Q: A tryptophan stands out at the binding site of this target, an ECF-subfamily RNA polymerase sigma-70 factor from Actinomycetes.

The target sequence is MEESEAWQQALRGDGEAFGHVFDQHSDRVYRHACRLVDSRSDAEDVTAAAFLELWRLRRRVRLVNGSVLPWLLVTASNVARNQRRATRRYRALLDRLPRSPESIQPDDGISEDLLEGLRSLSTPDLHLLCLVVLEGYQVAEAAELLGLSATAARSRLHRARARVREVAHATQVAIEEGS

The starting minibinder is MKERRRFRFFFRMWRNVLEMYFEMLSTSDPEIKKKLYEEYLDLKELLIALIDREEERIAFERR

Co-folded model of the target and the binder:
């Protein structure tokens, strides 16, 4: 079943058809979430929340090239930022208790410098960089989704790339100078 | 392996839906409470459909 057909059936309330949409995109949304949060457990939470939001808001979702994936990626970024704030508050409470939190190990080639750069961006700049640079969407497609003119999107993307390089360079220098 | 990851996603979705249910219980405004309950029921039915679909897939693949 093509994604656009499954999505039309899901818009009418068909949970089985939504299952096809979930199957098509869940792994990619999960990998995206892993770029933005500190643990696989948090990335699983972000992924789950993004798909629930997709279902809840389905009539307001705008497709790009017949796909909901760009919307899911934007939504996952928003959820991740909100979850990180809630998680820090929760972790601060847990730090008063005597126990050892389990840490997550990096499992692919995404550099810590890139992750820090992504985390430092404003939300609109993060969406734009993720859609265009990391996921390969056309700037015009990303601009339309984000409510920007193509000219504004190109200008913002240029600055976002420069900022990520600047943050990545500063982080690398700090690592080389010490812990 | 993929089956365990999908199950973890469904478990996380159930957690989110239950949190909405508890938010509904703690809300005193009757209009907001009603909207949260309707949203909860809609999401619960989606999750049941997704789980049933996954159980049917597992049963078919094991034949």

How do they meet?

A: The binder's first helix runs from the target's Phe22 and Leu52 to an acidic patch at Glu44 and Asp45. Its second helix crosses the target's Trp55 and Phe18 and reaches Asp23. Every structure and binding change here comes from a prediction, not a measurement. Each mutant alters the template, meaning the best binder so far.

Q: The binder's Asn16, in the first helix, rests against the target's Leu52. In which direction does N16I push predicted binding?

A: Upward, and this becomes the template. The pose shifts, and Ile16 meets the target's Ala48 and Ala49 as well as Leu52. A hydrocarbon side chain probably suits this nonpolar patch better than an amide.

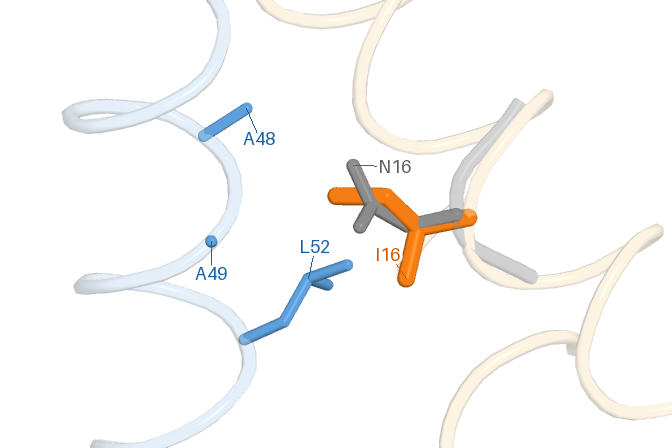
N16I beside the target's Ala48, Ala49 and Leu52, with the old side chain gray, the new one orange and target residues blue. Throughout, dashed lines are the polar contacts of just the one model drawn; the text counts only contacts that most of the models share.

Q: In the second helix, Glu39 pairs with the target's Arg56, and Leu46 nestles against its Gly15, Phe18 and Trp55. Is the binder predicted to bind better with E39D and L46F?

A: No, far worse. No reliable binding arrangement emerges, so there are no new contacts to read. Phenylalanine may crowd the site, or aspartate may fall short of its partner.

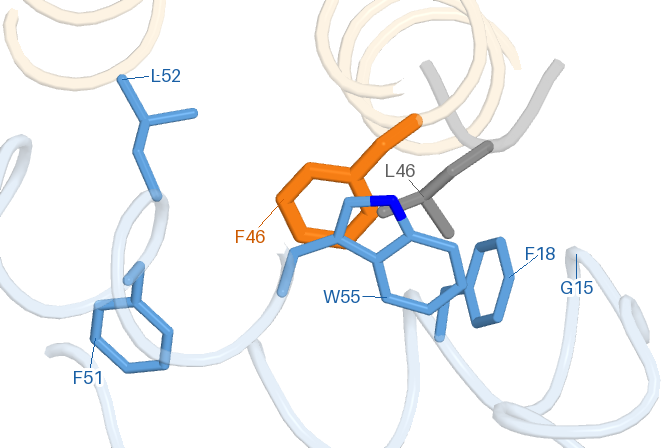
L46F with the target's Gly15, Phe18, Phe51, Leu52 and Trp55.

Q: The binder's Arg12 hydrogen-bonds to the target's Ser41 and bridges to its Glu44 and Asp45, while the binder's Arg57 pairs with the target's Asp23. Do R12K and R57Q weaken or strengthen the modelled grip?

A: Neither; it is essentially unchanged, so the template stays. Lys12 keeps the Ser41 bond and Asp45 bridge, while Gln57 only grazes Asp23. The other salt bridges appear dispensable.

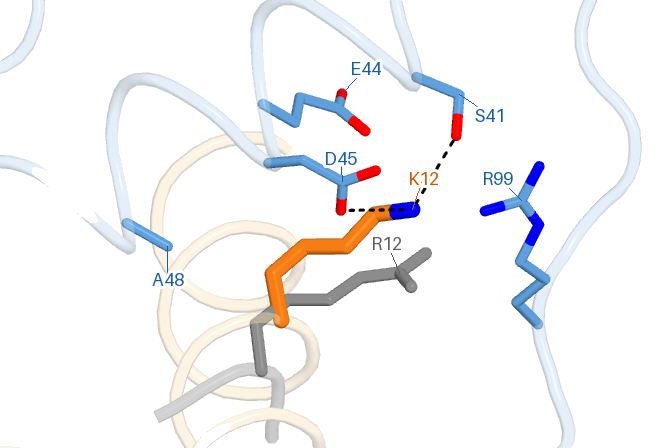
R12K with the target's Ser41, Glu44, Asp45, Ala48 and Arg99.

Q: The binder's Arg8 pairs with the target's Glu44, and its Leu50 touches the target's Phe18. Which way do R8E and L50F move predicted binding?

A: Downward, and both are dropped. Glu8 puts negative charge beside Glu44, while Phe50 spreads across the target's Phe18, Gly19 and Phe22. Repulsion is a plausible cause, though the larger ring could contribute.

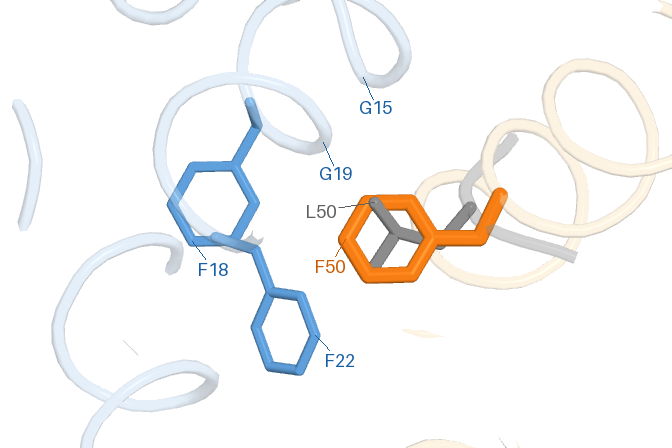
L50F with the target's Gly15, Phe18, Gly19 and Phe22.

Q: The binder's Ala49 sits against the target's Gly15. Is binding expected to be better with A49L?

A: No, about the same, so alanine stays. Leu49 still meets only Gly15, and its extra bulk seems to find nothing more to cover.

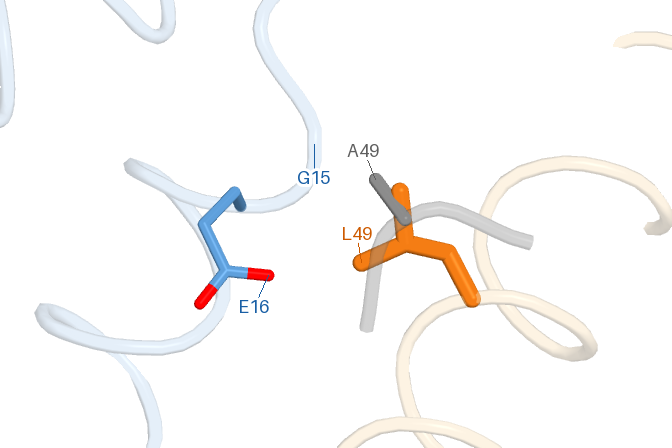
A49L near the target's Gly15 and Glu16.

Q: Back to the binder's Arg12, at the target's Ser41, Glu44 and Asp45, and its Arg57, at the target's Asp23. Do R12M and R57M loosen or tighten the computed grip?

A: They loosen it greatly and are discarded. The pose shifts; Met12 lies against the acidic pair without polar bonds, and Met57 merely brushes Asp23. Since glutamine at 57 is tolerated alongside Lys12, the lost charge at 12 is the likelier cause.

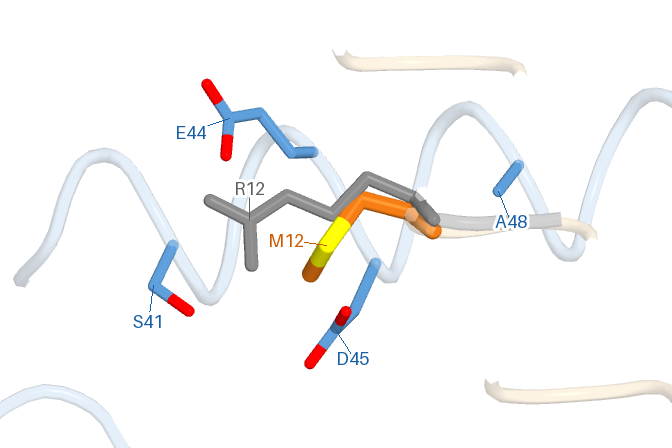
R12M with the target's Ser41, Glu44, Asp45 and Ala48, the old binder laid onto the new pose.

Q: The template's Ile16 covers the target's Ala48, Ala49 and Leu52. In which direction does I16V push predicted binding?

A: Downward, so isoleucine stays. Val16 retains only Leu52. It is also nonpolar and branched, but apparently too short to reach the alanines.

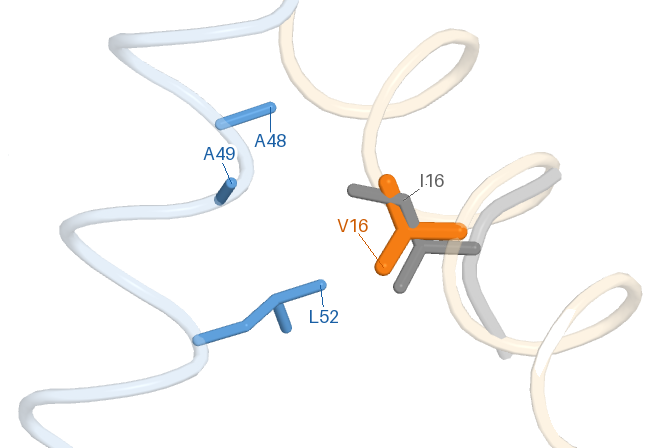
I16V with the target's Ala48, Ala49 and Leu52.

Q: The binder's Asp42 leans on the target's Trp55, hydrogen-bonds to it and pairs with the target's Arg58. Does the binder bind better with D42E, as modelled?

A: No, worse, and aspartate stays. Glu42 keeps the Arg58 bridge but loses Trp55. The extra methylene probably carries the carboxylate out of line with the ring's NH, so charge alone seems insufficient.

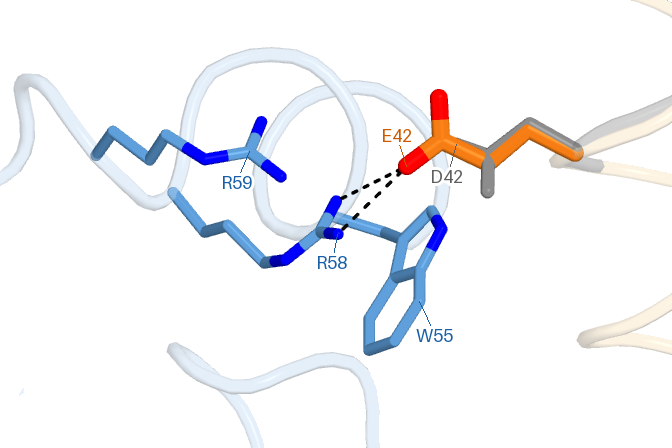
D42E with the target's Trp55, Arg58 and Arg59, the old binder laid onto the new pose.

Q: The binder's Arg5 pairs with the target's Asp27 and lies along its Tyr30. Does R5Y weaken or strengthen the predicted grip?

A: Neither, and the template stands. Tyr5 only skims those residues. The lost bridge may matter little, or a new one from the binder's Arg6 to the target's Asp23 may compensate.

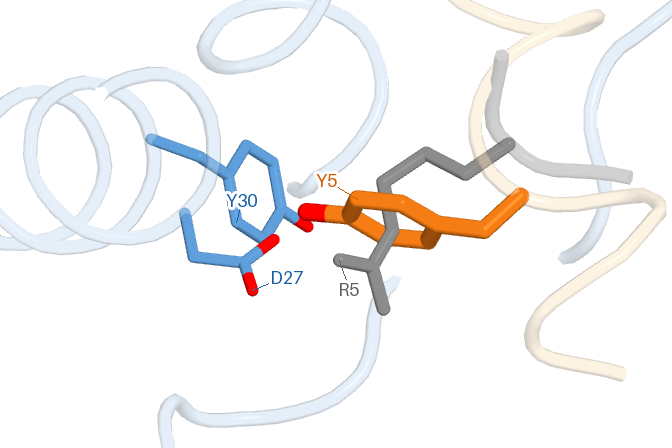
R5Y with the target's Asp27 and Tyr30.

Q: The binder's Phe9 sits among the target's Phe22, Ser26, Tyr30, Glu44 and Thr47. Where does F9N send computed binding?

A: Downward, so it is not kept. Asn9 touches only Phe22. A small polar side chain probably leaves this hollow underfilled.

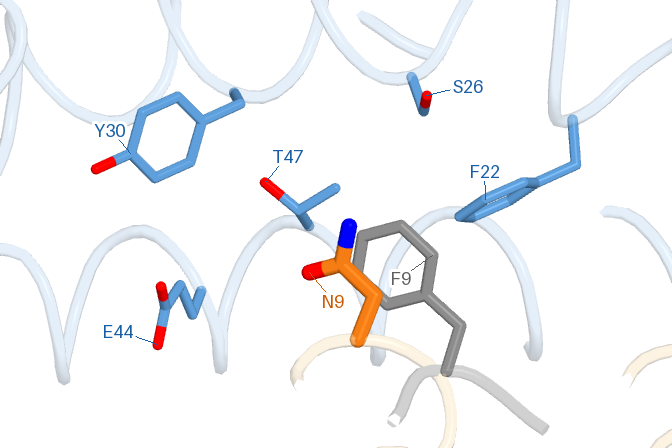
F9N with the target's Phe22, Ser26, Tyr30, Glu44 and Thr47.

Q: The binder's Arg12 holds the target's Ser41, Glu44 and Asp45, and its Val17 just grazes the target's Leu52. Is predicted binding better with R12K and V17Y?

A: No, worse, and the template stays. The pose shifts, and Tyr17 finds no lasting target contact. Lys12 makes the same contacts as in the earlier, neutral mutant, which casts suspicion on the bulky tyrosine.

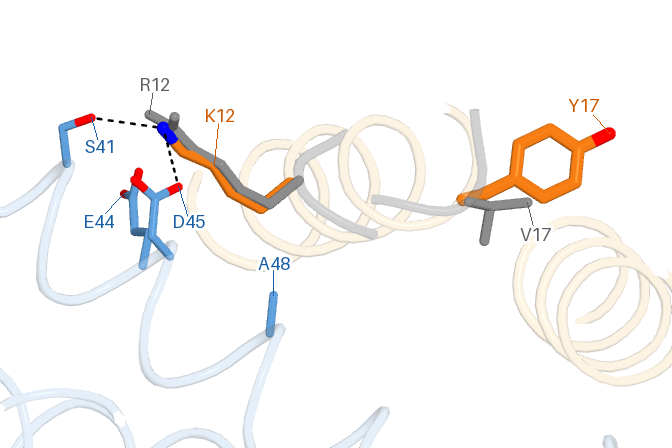
R12K and V17Y, with the target's Ser41, Glu44, Asp45 and Ala48, the old binder laid onto the new pose.

Q: The binder's Phe10 touches the target's Phe22, and its Leu50 the target's Phe18. Do F10M and L50N weaken or strengthen the expected grip?

A: They weaken it sharply and are dropped. Met10 has no stable partner, and Asn50 trades Phe18 for a hydrogen bond to the target's Gly15 backbone. The binder's Arg53 also loses its bridge to the target's Asp23. Uncovering the aromatic patch probably hurts, but neither mutation can be singled out.

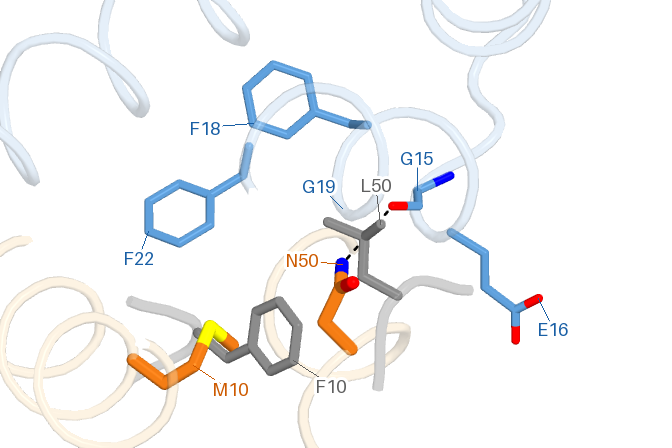
L50N and F10M with the target's Gly15, Glu16, Phe18, Gly19 and Phe22.

Q: Again the binder's Arg5, against the target's Asp27 and Tyr30. In which direction does R5K push predicted binding?

A: Nowhere; it stays put, as does the template. Lys5 keeps the Asp27 bridge and lets go of Tyr30. With tyrosine also tolerated, this position seems undemanding.

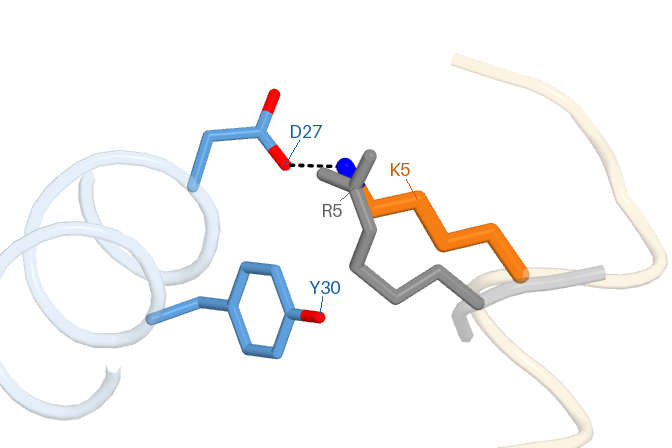
R5K with the target's Asp27 and Tyr30.

Q: The binder's Val17 scarcely reaches the target's Leu52. Is the binder expected to bind better with V17I?

A: Yes, better, and it becomes the template. Ile17 still only brushes Leu52. Elsewhere the binder's Arg6 bridges to the target's Asp23, and the binder's Arg12 loses its hydrogen bond to the target's Ser41. That bridge also appears in poorer mutants, so the contacts leave the gain unexplained.

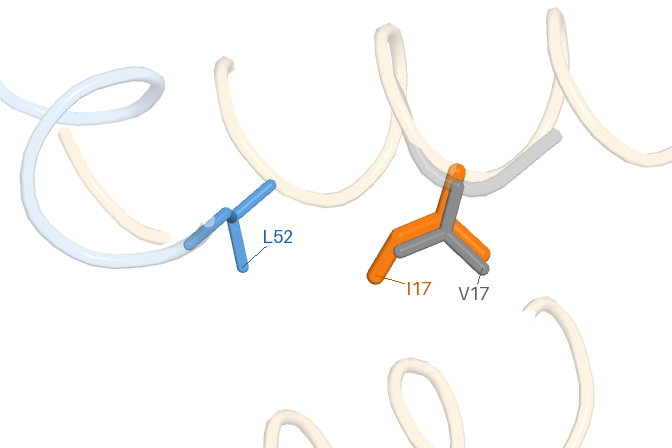
V17I beside the target's Leu52.

Q: The binder's Leu43 lies against the target's Arg56, and its Ala49 against the target's Gly15. Do L43M and A49V weaken or strengthen the modelled grip?

A: They strengthen it, and both enter the template. Met43 reaches the target's Leu52 as well as Arg56, while Val49 stays on Gly15. The binder's Ile17 now settles against Leu52 too, though its Leu50 leaves the target's Phe18. Closer packing around Leu52 may be the reason, but the mutations are not tested apart.

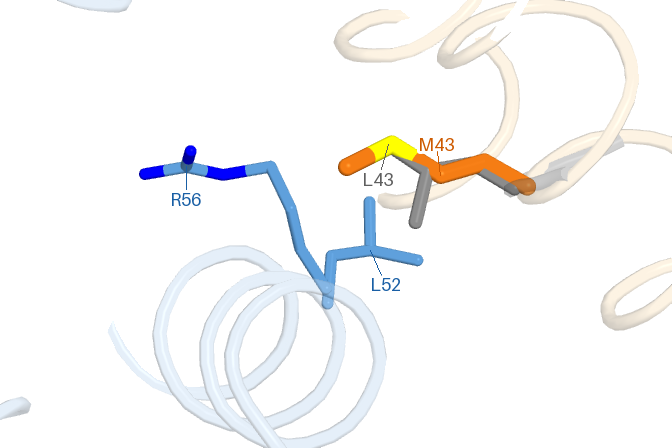
L43M with the target's Leu52 and Arg56, the old binder laid onto the new pose.

Q: The binder's Phe9 meets the target's Phe22, Ser26, Tyr30, Glu44 and Thr47, and its Arg12 bridges to the target's Glu44 and Asp45. Which way do F9I and R12K move predicted binding?

A: Upward, and both are kept. The pose shifts, and Ile9 gives up Ser26 and Tyr30 but gains the target's Ala48. Lys12 hydrogen-bonds to the target's Ser41 and keeps the Asp45 bridge. A compact nonpolar residue may seat the helix better, although the credit belongs to the pair.

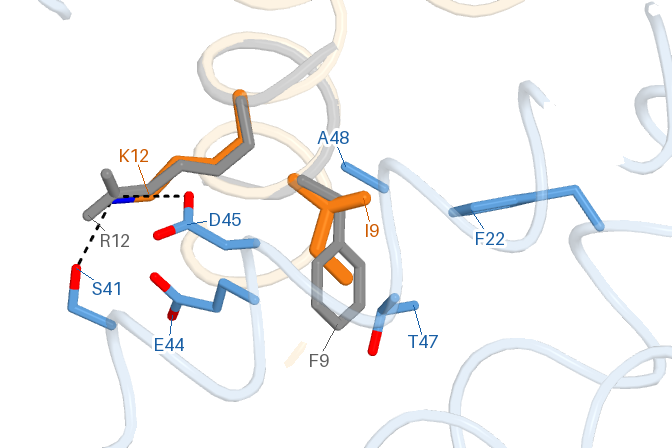
R12K and F9I with the target's Phe22, Ser41, Glu44, Asp45, Thr47 and Ala48, the old binder laid onto the new pose.

Q: Which design is best overall?

A: That last mutant, carrying F9I, R12K, N16I, V17I, L43M and A49V. It is predicted to bind far better than the start, with a confidently modelled interface.

Its sequence is MKERRRFRIFFKMWRIILEMYFEMLSTSDPEIKKKLYEEYLDMKELLIVLIDREEERIAFERR

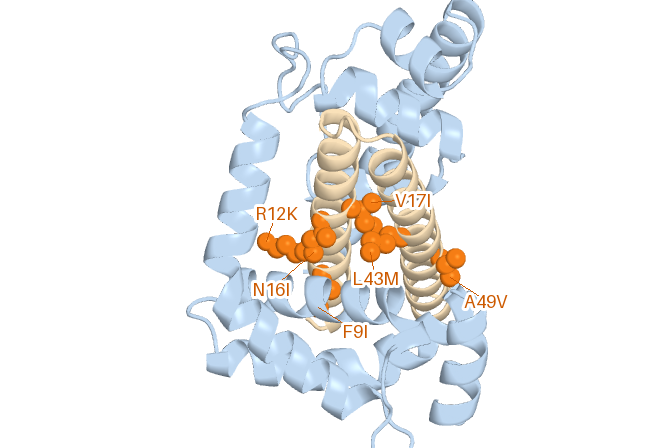
The final complex, target pale blue and binder pale orange, with side chains that differ from the start as orange spheres.

Q: What does this target want from a binder?

A: The predictions favor nonpolar side chains of the right size over the target's Phe22, Ala48, Ala49 and Leu52: isoleucine at binder positions 16 and 17 and, with lysine at 12, at position 9. Methionine at 43 and valine at 49 are favored as a pair. The best design also keeps Phe10 and Met13 on the target's Phe22, and Leu46 against its Phe18 and Trp55.

Around that core, the predictions favor a short acid, the binder's Asp42, for the target's Trp55 and Arg58, and a positive residue at 12 facing the target's Asp45. Binder positions 5 and 57 look more forgiving.

They disfavor asparagine at 9, valine or asparagine at 16, and glutamate at 42. On the weaker evidence of paired mutations, also avoid an acid at 8, an uncharged residue at 12, large rings at 17 or 46, and stripping nonpolar cover from the target's Phe18 and Phe22 together.